A nanobody against the sulfurtransferase subunit TusB

A tyrosine on a helix was the landmark of this site on TusB, a sulfurtransferase complex subunit from a Methylococcales bacterium. Nonpolar side chains lined the helix and the neighbouring strands, and several aspartates lay close by. All structures and outcomes described here were predicted by a model, and none was measured.

Target sequence: MLHIIAQSPIDSAIFQRIGAGDDVLFLDKAVLNLLEKGLLSEVLRSLLVEYQFFALADDLDVRGISSSELLQGITVITYSDFVNLTVKNSLIQTWS

Starting nanobody (VHH): EVQLVESGGGLVQAGGSLRLSCVASGIKGEMLFMAWYRQPPGNERDWVATIFREREYYADSVKGRFTVSRDNAKNTLYLQMNSLEPEDTATYYCWDILDSIWGQGTLVTVSS

Computed backbone of the complex, before any changes:
């Protein structure tokens, strides 16, 4: 299942809905949740052990965020990679 | 609330063309993250094309024959289908990613 997060701050209820093998993509202002100095960094760091977290490169670039400012384990992806995630996953849920 | 309605499907001979429309209602902004999928008879739903902001992406099977586009003034997503083949026979669905909604579909039948 693909979870798309476009809200900031995120609803913590999403953390209970992420299952094994799920992909989580942060886009738009939601990429701010992935900063290593962010409020949710400790929770997200623990989830990164089990889940694949992605950030859209264009949304980082427009905000002047470099990959070195993100939590370790975040995969920065292109629009092409985003399309591939939407094709790979038969179920998609958006939080916006 | 957002609703999507597809139209433009029908029966067409191989080599022909059709233009599908997906009209959105209840949207408060632009149709930034939209896609077309299709479901051939008796098969699973397959990805066709995606428009993300200003970028277009296509499945290999339709590349060069299909074009996705958007008219924000009319809140309409289009799929121009050229050089149609019998394998393109399917129900075509539009999908709004950020609103998590699908349209009801429009049937395209391509005869040999």
């Amino acid at each position: 299942m693909l979870h798309i997060i476009a809200q900031s701050p995120i609803d913590s209820a999403i953390f209970q809905r992420i299952g094994a093998g799920d992909d989580v993509l942060f886009l738009d202002k939601a990429v701010l949740n992935l900063l290593e100095k962010g409020l949710l960094s400790e929770v997200l760091r623990s989830l990164l052990v089990e889940y694949q977290f992605f950030a859209l490169a264009d949304d980082l670039d427009v905000r002047g965020i470099s990959s070195s400012e993100l939590l370790q384990g975040i995969t920065v992806i292109t629009y092409s990679d985003f399309v591939n995630l939407t094709v790979k996953n038969s179920l998609i849920q958006t939080w916006s | 609330e957002v609703q999507l309605v597809e139209s433009g499907g029908g029966l067409v001979q191989a080599g022909g063309s059709l233009r599908l429309s997906c009209v959105a209602s209840g949207i408060k902004g632009e149709m930034l993250f939209m896609a077309w999928y299709r479901q051939p008879p008796g098969n699973e739903r397959d990805w066709v094309a995606t428009i993300f902001r200003e970028r277009e992406y296509y499945a290999d099977s339709v590349k060069g024959r299909f074009t996705v586009s958007r008219d924000n003034a009319k809140n309409t997503l289009y799929l121009q289908m050229n050089s149609l083949e019998p394998e393109d026979t399917a129900t075509y669905y539009c999908w709004d990613i950020l609103d998590s909604i699908w349209g009801q579909g429009t049937l395209v039948t391509v005869s040999s």

Residues are numbered sequentially along each chain, not by an antibody scheme. In the starting model, the binder's CDR2 surrounded that tyrosine, target Tyr79: Phe52, Arg53, Arg55 and Tyr57 all lay against it. Phe33 of CDR1 met target Phe82, framework Trp47 covered target Val83 and Val87, and CDR3 reached target Ile92 and Thr94 on a strand. Each trial made one or more replacements in the binder and was compared with the parent, the best design up to then.

Trial 1. Arg55 to Lys, in CDR2, reduced predicted binding. The arginine had formed a salt bridge with target Asp58 and rested on Tyr79, whereas the lysine variant could not be placed with confidence. Keeping the positive charge was evidently not enough, though the contacts did not reveal why.

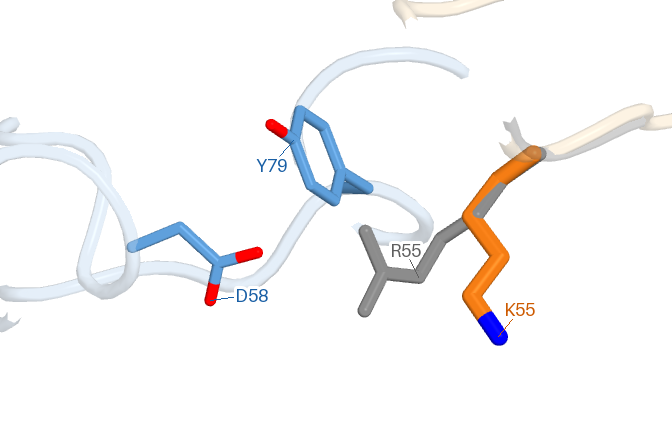
Arg55 to Lys beside target Asp58 and Tyr79, with the old side chain in gray, the new one in orange and target residues in blue. These views use one predicted model apiece and draw its polar contacts as dashes; only those that persist from model to model count as bonds in the text.

Trial 2. Arg53 to Gln, also in CDR2, had a strongly negative predicted effect. Arg53 had made a salt bridge with target Asp59 while both hydrogen bonding to Tyr79 and packing against it. Glutamine can donate hydrogen bonds but is shorter and uncharged, which may explain why no reliable pose emerged.

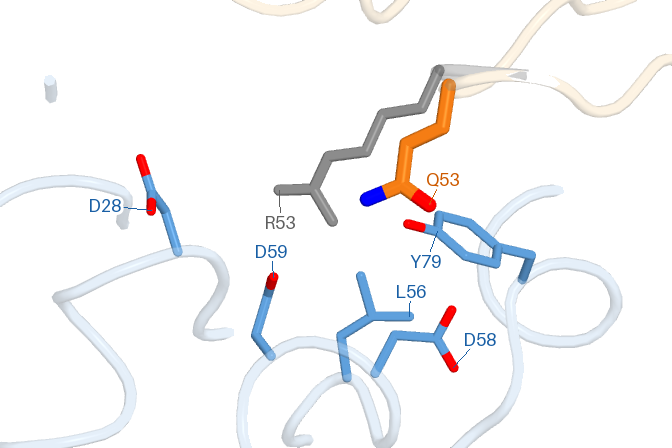
Arg53 to Gln, laid onto the parent's pose, near target Asp28, Asp58, Asp59 and Tyr79.

Trial 3. With Arg55 to Gly, predicted binding improved, and this variant became the parent. Glycine gave up the contacts with target Asp58 and Tyr79 and made no lasting ones of its own, so that salt bridge was dispensable. Since glycine succeeded where lysine had failed, the benefit may have come from backbone freedom in the loop or from shedding a long side chain.

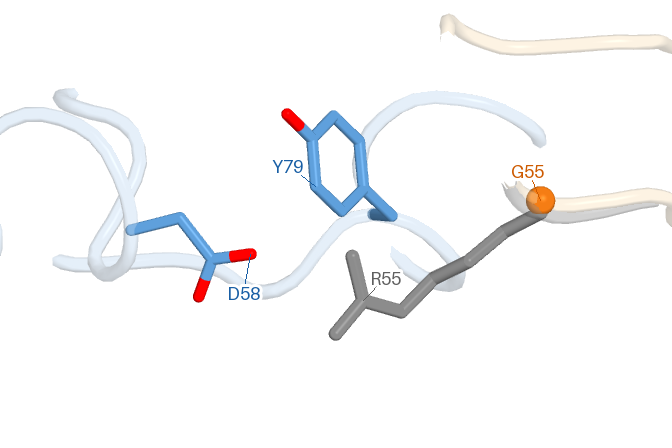
Arg55 to Gly beside target Asp58 and Tyr79.

Trial 4. Tyr57 to Gly, in CDR2, ranked far worse. The tyrosine had lain across target Tyr79, Ser80 and Val83, and without it the model found no convincing pose. Unlike Arg55, this side chain seemed to supply a surface that the interface needed.

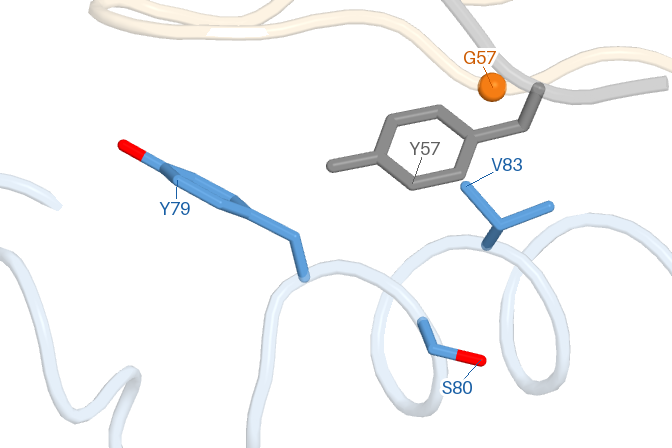
Tyr57 to Gly near target Tyr79, Ser80 and Val83.

Trial 5. Tyr57 to Trp left predicted binding essentially unchanged, and Tyr57 was kept. Tryptophan still packed against target Tyr79 and Val83, and it hydrogen bonded to Ser80. A larger aromatic ring thus fitted, but the new bond brought no evident advantage.

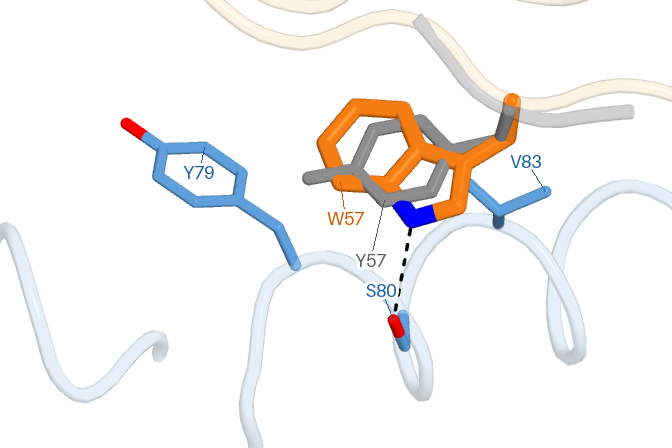
Tyr57 to Trp near target Tyr79, Ser80 and Val83.

Trial 6. Arg53 to Phe lowered predicted affinity. The salt bridge to target Asp59 and the hydrogen bond to Tyr79 disappeared, and the ring found no stable contact in their place. In CDR3, binder Leu98 also lost its packing against target Thr94. A nonpolar ring was probably a poor match for this acidic edge of the site.

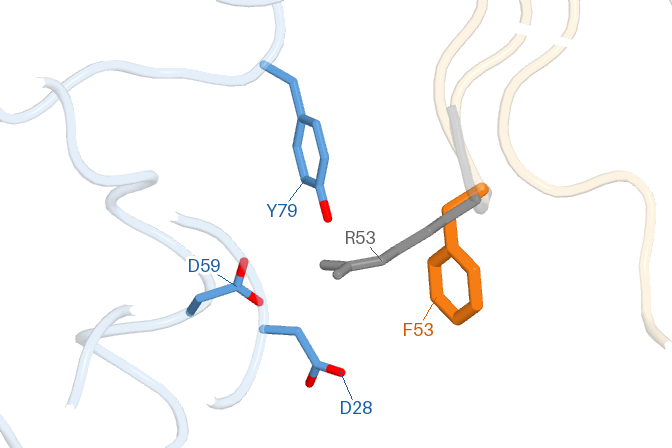
Arg53 to Phe near target Asp28, Asp59 and Tyr79.

Trial 7. Trp95 to Ser together with Ser100 to Val, both in CDR3, made the design much less likely to bind, by the model. In the parent, Trp95 packed against target Ile92 and Ser100 hydrogen bonded to that residue's backbone. The replacements removed a large ring and a hydroxyl at once, and the pose became uncertain. Neither could be blamed individually.

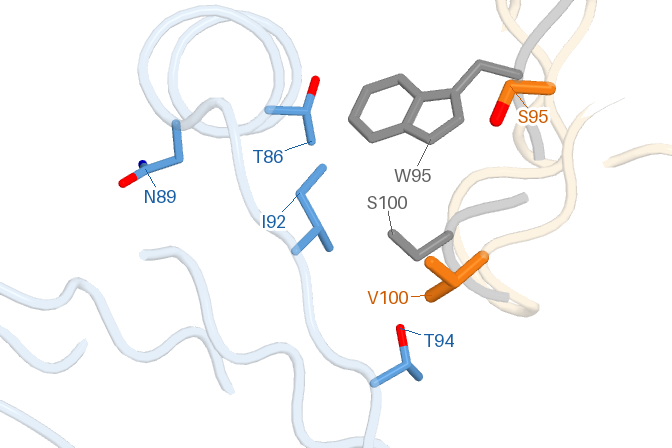
Trp95 to Ser and Ser100 to Val near target Thr86, Asn89, Ile92 and Thr94.

Trial 8. For Tyr57 to Asn, the predicted effect was strongly negative. The model gave no dependable pose. A small polar amide presumably could not cover target Tyr79, Ser80 and Val83 as tyrosine and tryptophan had.

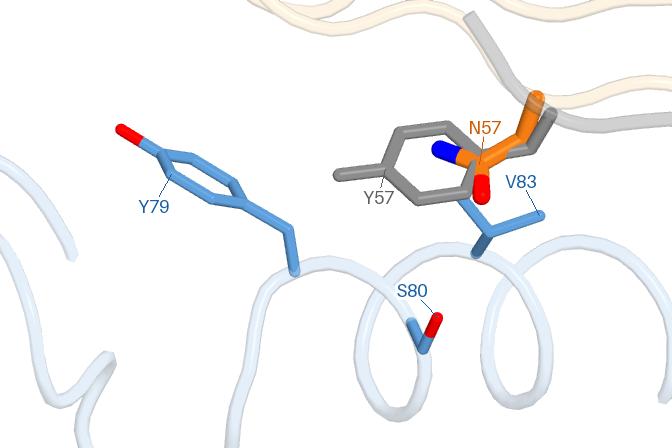
Tyr57 to Asn near target Tyr79, Ser80 and Val83.

Trial 9. Ile97 to Lys with Ser100 to Gly, in CDR3, sharply reduced predicted binding. Ile97 had only grazed target Ile4, Thr86, Ile92 and Thr94, while Ser100 had bonded to the Ile92 backbone. The variant had no trustworthy pose. A charge in these largely nonpolar surroundings may have been costly, but its effect could not be separated from the loss of the serine.

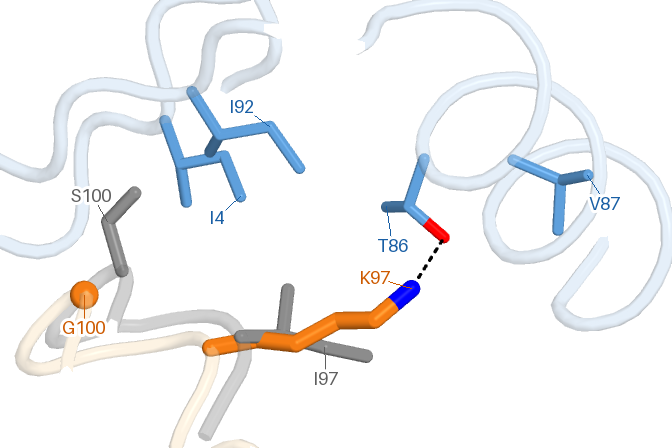
Ile97 to Lys and Ser100 to Gly near target Ile4, Thr86, Val87 and Ile92.

Trial 10. Phe52 to Met, in CDR2, greatly increased predicted affinity and was carried forward. Methionine packed against target Tyr79, Phe82 and Val83, just as phenylalanine had. Nearby, binder Arg53 gained a salt bridge with target Asp28, although binder Glu54 came close to the like charge of target Asp58. The flexible methionine may have let the loop settle better against the helix.

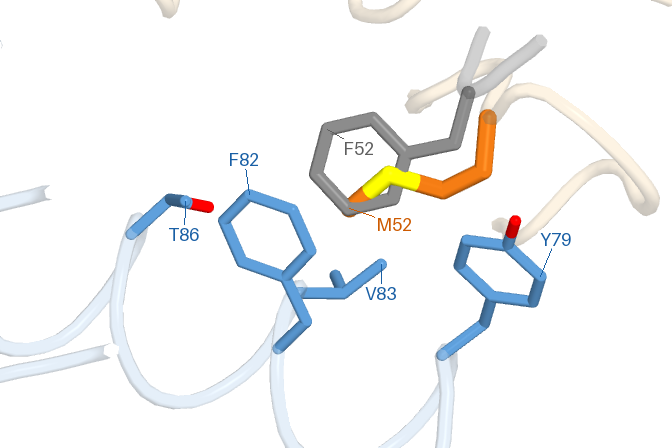
Phe52 to Met near target Tyr79, Phe82, Val83 and Thr86.

Trial 11. Phe33 to Leu, in CDR1, combined with Met52 back to Phe, ranked better and gave the next parent. Leu33 kept the contact with target Phe82. The restored Phe52 packed on Tyr79 and Phe82 and now reached target Leu27 and Leu56 instead of Val83. Binder Ile97 moved from target Thr86 to Ile92, and Leu98 gained Leu27, while the Arg53 bridge to Asp28 and the Ser100 bond to Ile92 were lost. This design differed from that of trial 3 only by Leu33, so the gain over that earlier parent belonged to the leucine. Its smaller size probably gave Phe52 room to pack differently.

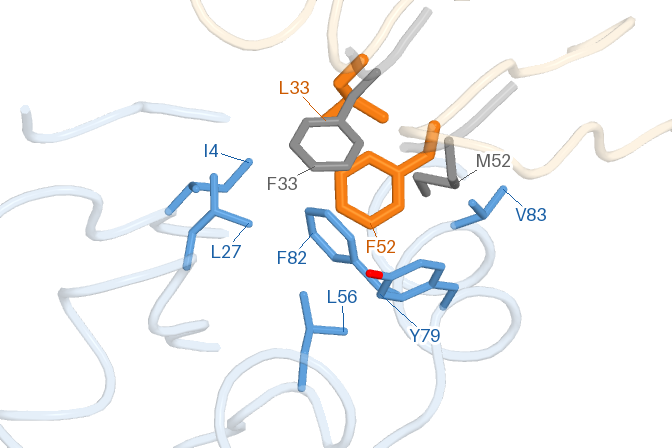
Phe33 to Leu and Met52 to Phe near target Ile4, Leu27, Leu56, Tyr79, Phe82 and Val83.

Trial 12. Tyr57 to Trp, tried in the new parent, ranked about level with it and was not adopted. Tryptophan kept the packing on target Tyr79, Ser80 and Val83 and added a hydrogen bond to Ser80. As in trial 5, the two aromatic residues appeared interchangeable.

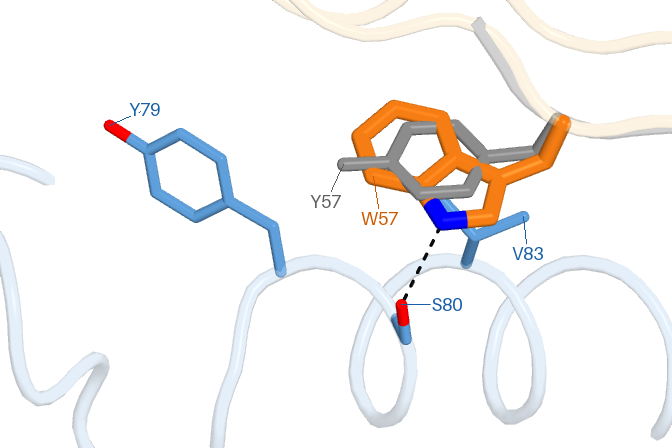
Tyr57 to Trp beside target Tyr79, Ser80 and Val83.

Trial 13. Predicted affinity decreased steeply with Tyr57 to Ile. The model could no longer settle on a pose. Isoleucine is nonpolar but branched and compact, so its failure, alongside those of glycine and asparagine, suggested that target Tyr79, Ser80 and Val83 called for a broad, flat ring.

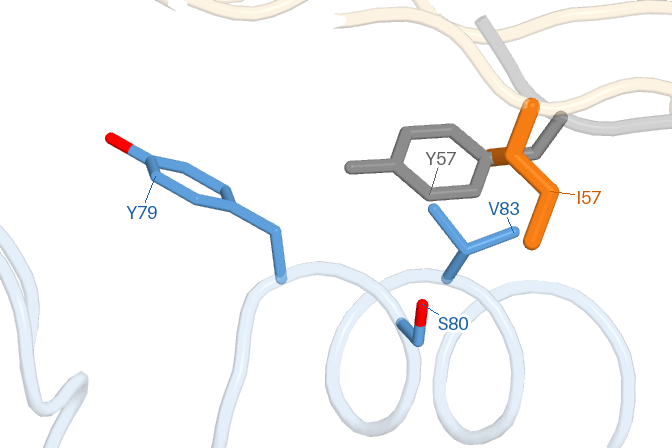
Tyr57 to Ile near target Tyr79, Ser80 and Val83.

Trial 14. Tyr57 to Trp paired with Leu98 to Phe made no clear difference to predicted binding, and the parent stood. Trp57 behaved as in trial 12. Phe98 retained the leucine's packing on target Ile4 and Leu27 but not its backbone hydrogen bond to Thr94, and binder Phe52 lost touch with Leu27. Because Trp57 alone had been neutral, phenylalanine at 98 appeared to be tolerated too.

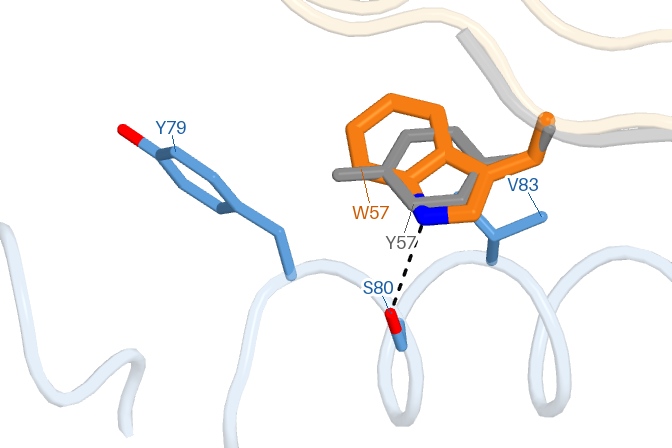
Tyr57 to Trp against target Tyr79, Ser80 and Val83.

Trial 15. Leu98 to Val ranked far worse. Valine kept the backbone hydrogen bond to target Thr94 and packed on that residue, but no longer reached Ile4 or Leu27. Binder Phe52 also lost Leu27, while Ser100 regained its bond to the target Ile92 backbone. Set beside trial 14, this suggested that nonpolar reach from position 98 mattered more than its backbone bond.

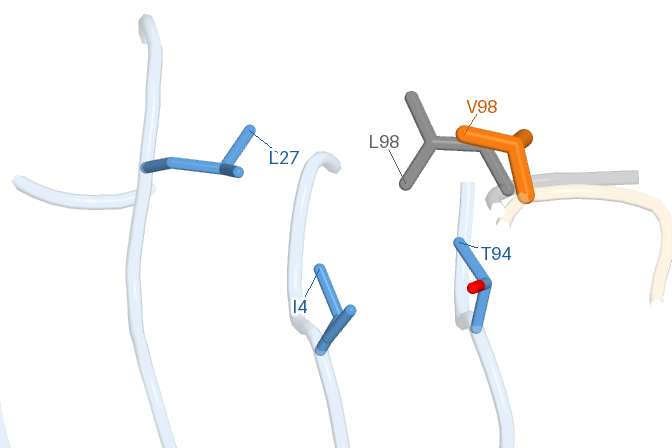
Leu98 to Val near target Ile4, Leu27 and Thr94.

Trial 16. Arg53 to Trp left the design far less likely to bind, by the model. Tryptophan merely brushed target Tyr79, with neither the hydrogen bond to it nor the salt bridge to Asp59. Binder Phe52 and Leu98 both lost target Leu27, although Ile97 gained Thr86. Like glutamine and phenylalanine, tryptophan lacked the positive charge that this position seemed to need.

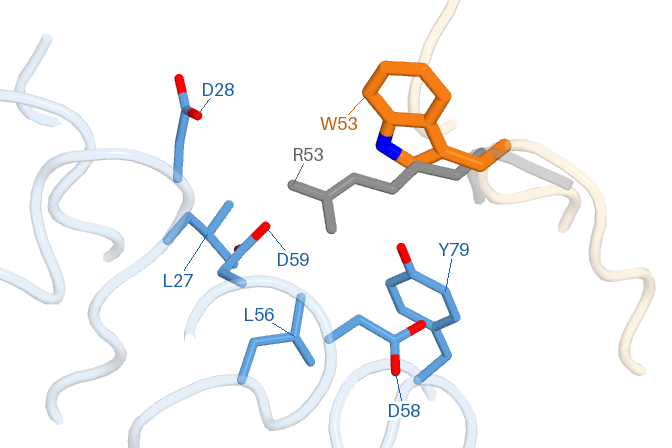
Arg53 to Trp near target Leu27, Asp28, Leu56, Asp58, Asp59 and Tyr79.

Trial 17. Ile97 to Val with Leu98 to Ile had a negative predicted effect. Val97 kept target Ile92 and added Thr86, and binder Ser100 again bonded to the Ile92 backbone. Ile98, like valine before it, held the backbone bond to target Thr94 and packed there instead of on Ile4 and Leu27. Branching close to the backbone may have limited its reach, though the two replacements were not tested separately.

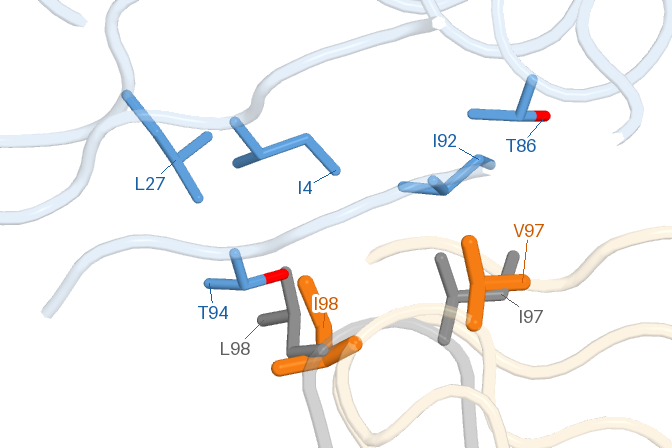
Ile97 to Val and Leu98 to Ile near target Ile4, Leu27, Thr86, Ile92 and Thr94.

The best design overall was that of trial 11, which carried Phe33 to Leu and Arg55 to Gly. It ranked far better than the start, and its interface was predicted with confidence.

Final sequence: EVQLVESGGGLVQAGGSLRLSCVASGIKGEMLLMAWYRQPPGNERDWVATIFREGEYYADSVKGRFTVSRDNAKNTLYLQMNSLEPEDTATYYCWDILDSIWGQGTLVTVSS

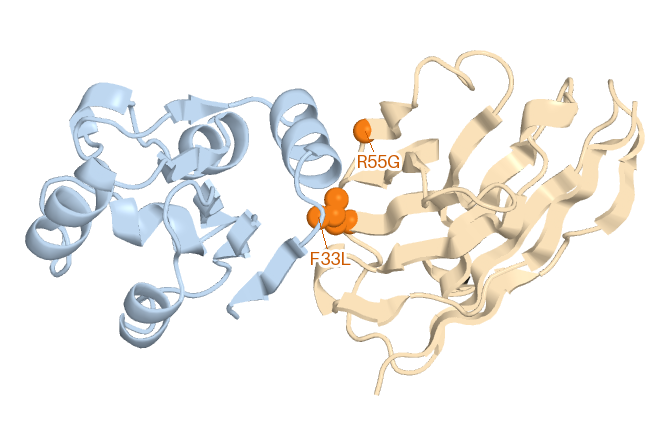
The final complex, with the target in pale blue, the binder in pale orange and side chains that differ from the start as orange spheres.

Taken together, the predictions favored a mostly nonpolar binding surface with a well-placed positive charge. Around target Tyr79, they favored arginine at binder position 53, paired with target Asp59, and tyrosine or tryptophan at 57. Position 55 did best as glycine, with no bridge to target Asp58. Against target Phe82, the best combination was Leu33 with Phe52, while Met52 was preferred when 33 was phenylalanine. Position 98 suited leucine, or apparently phenylalanine, reaching target Ile4 and Leu27. Binder Trp47 and Thr50 on the target helix were never varied, and Trp95 and Ile97 on target Ile92 changed only in paired replacements, so their individual importance remained open. The predictions argued against uncharged residues at 53, lysine at 55, non-aromatic residues at 57, and valine or probably isoleucine at 98.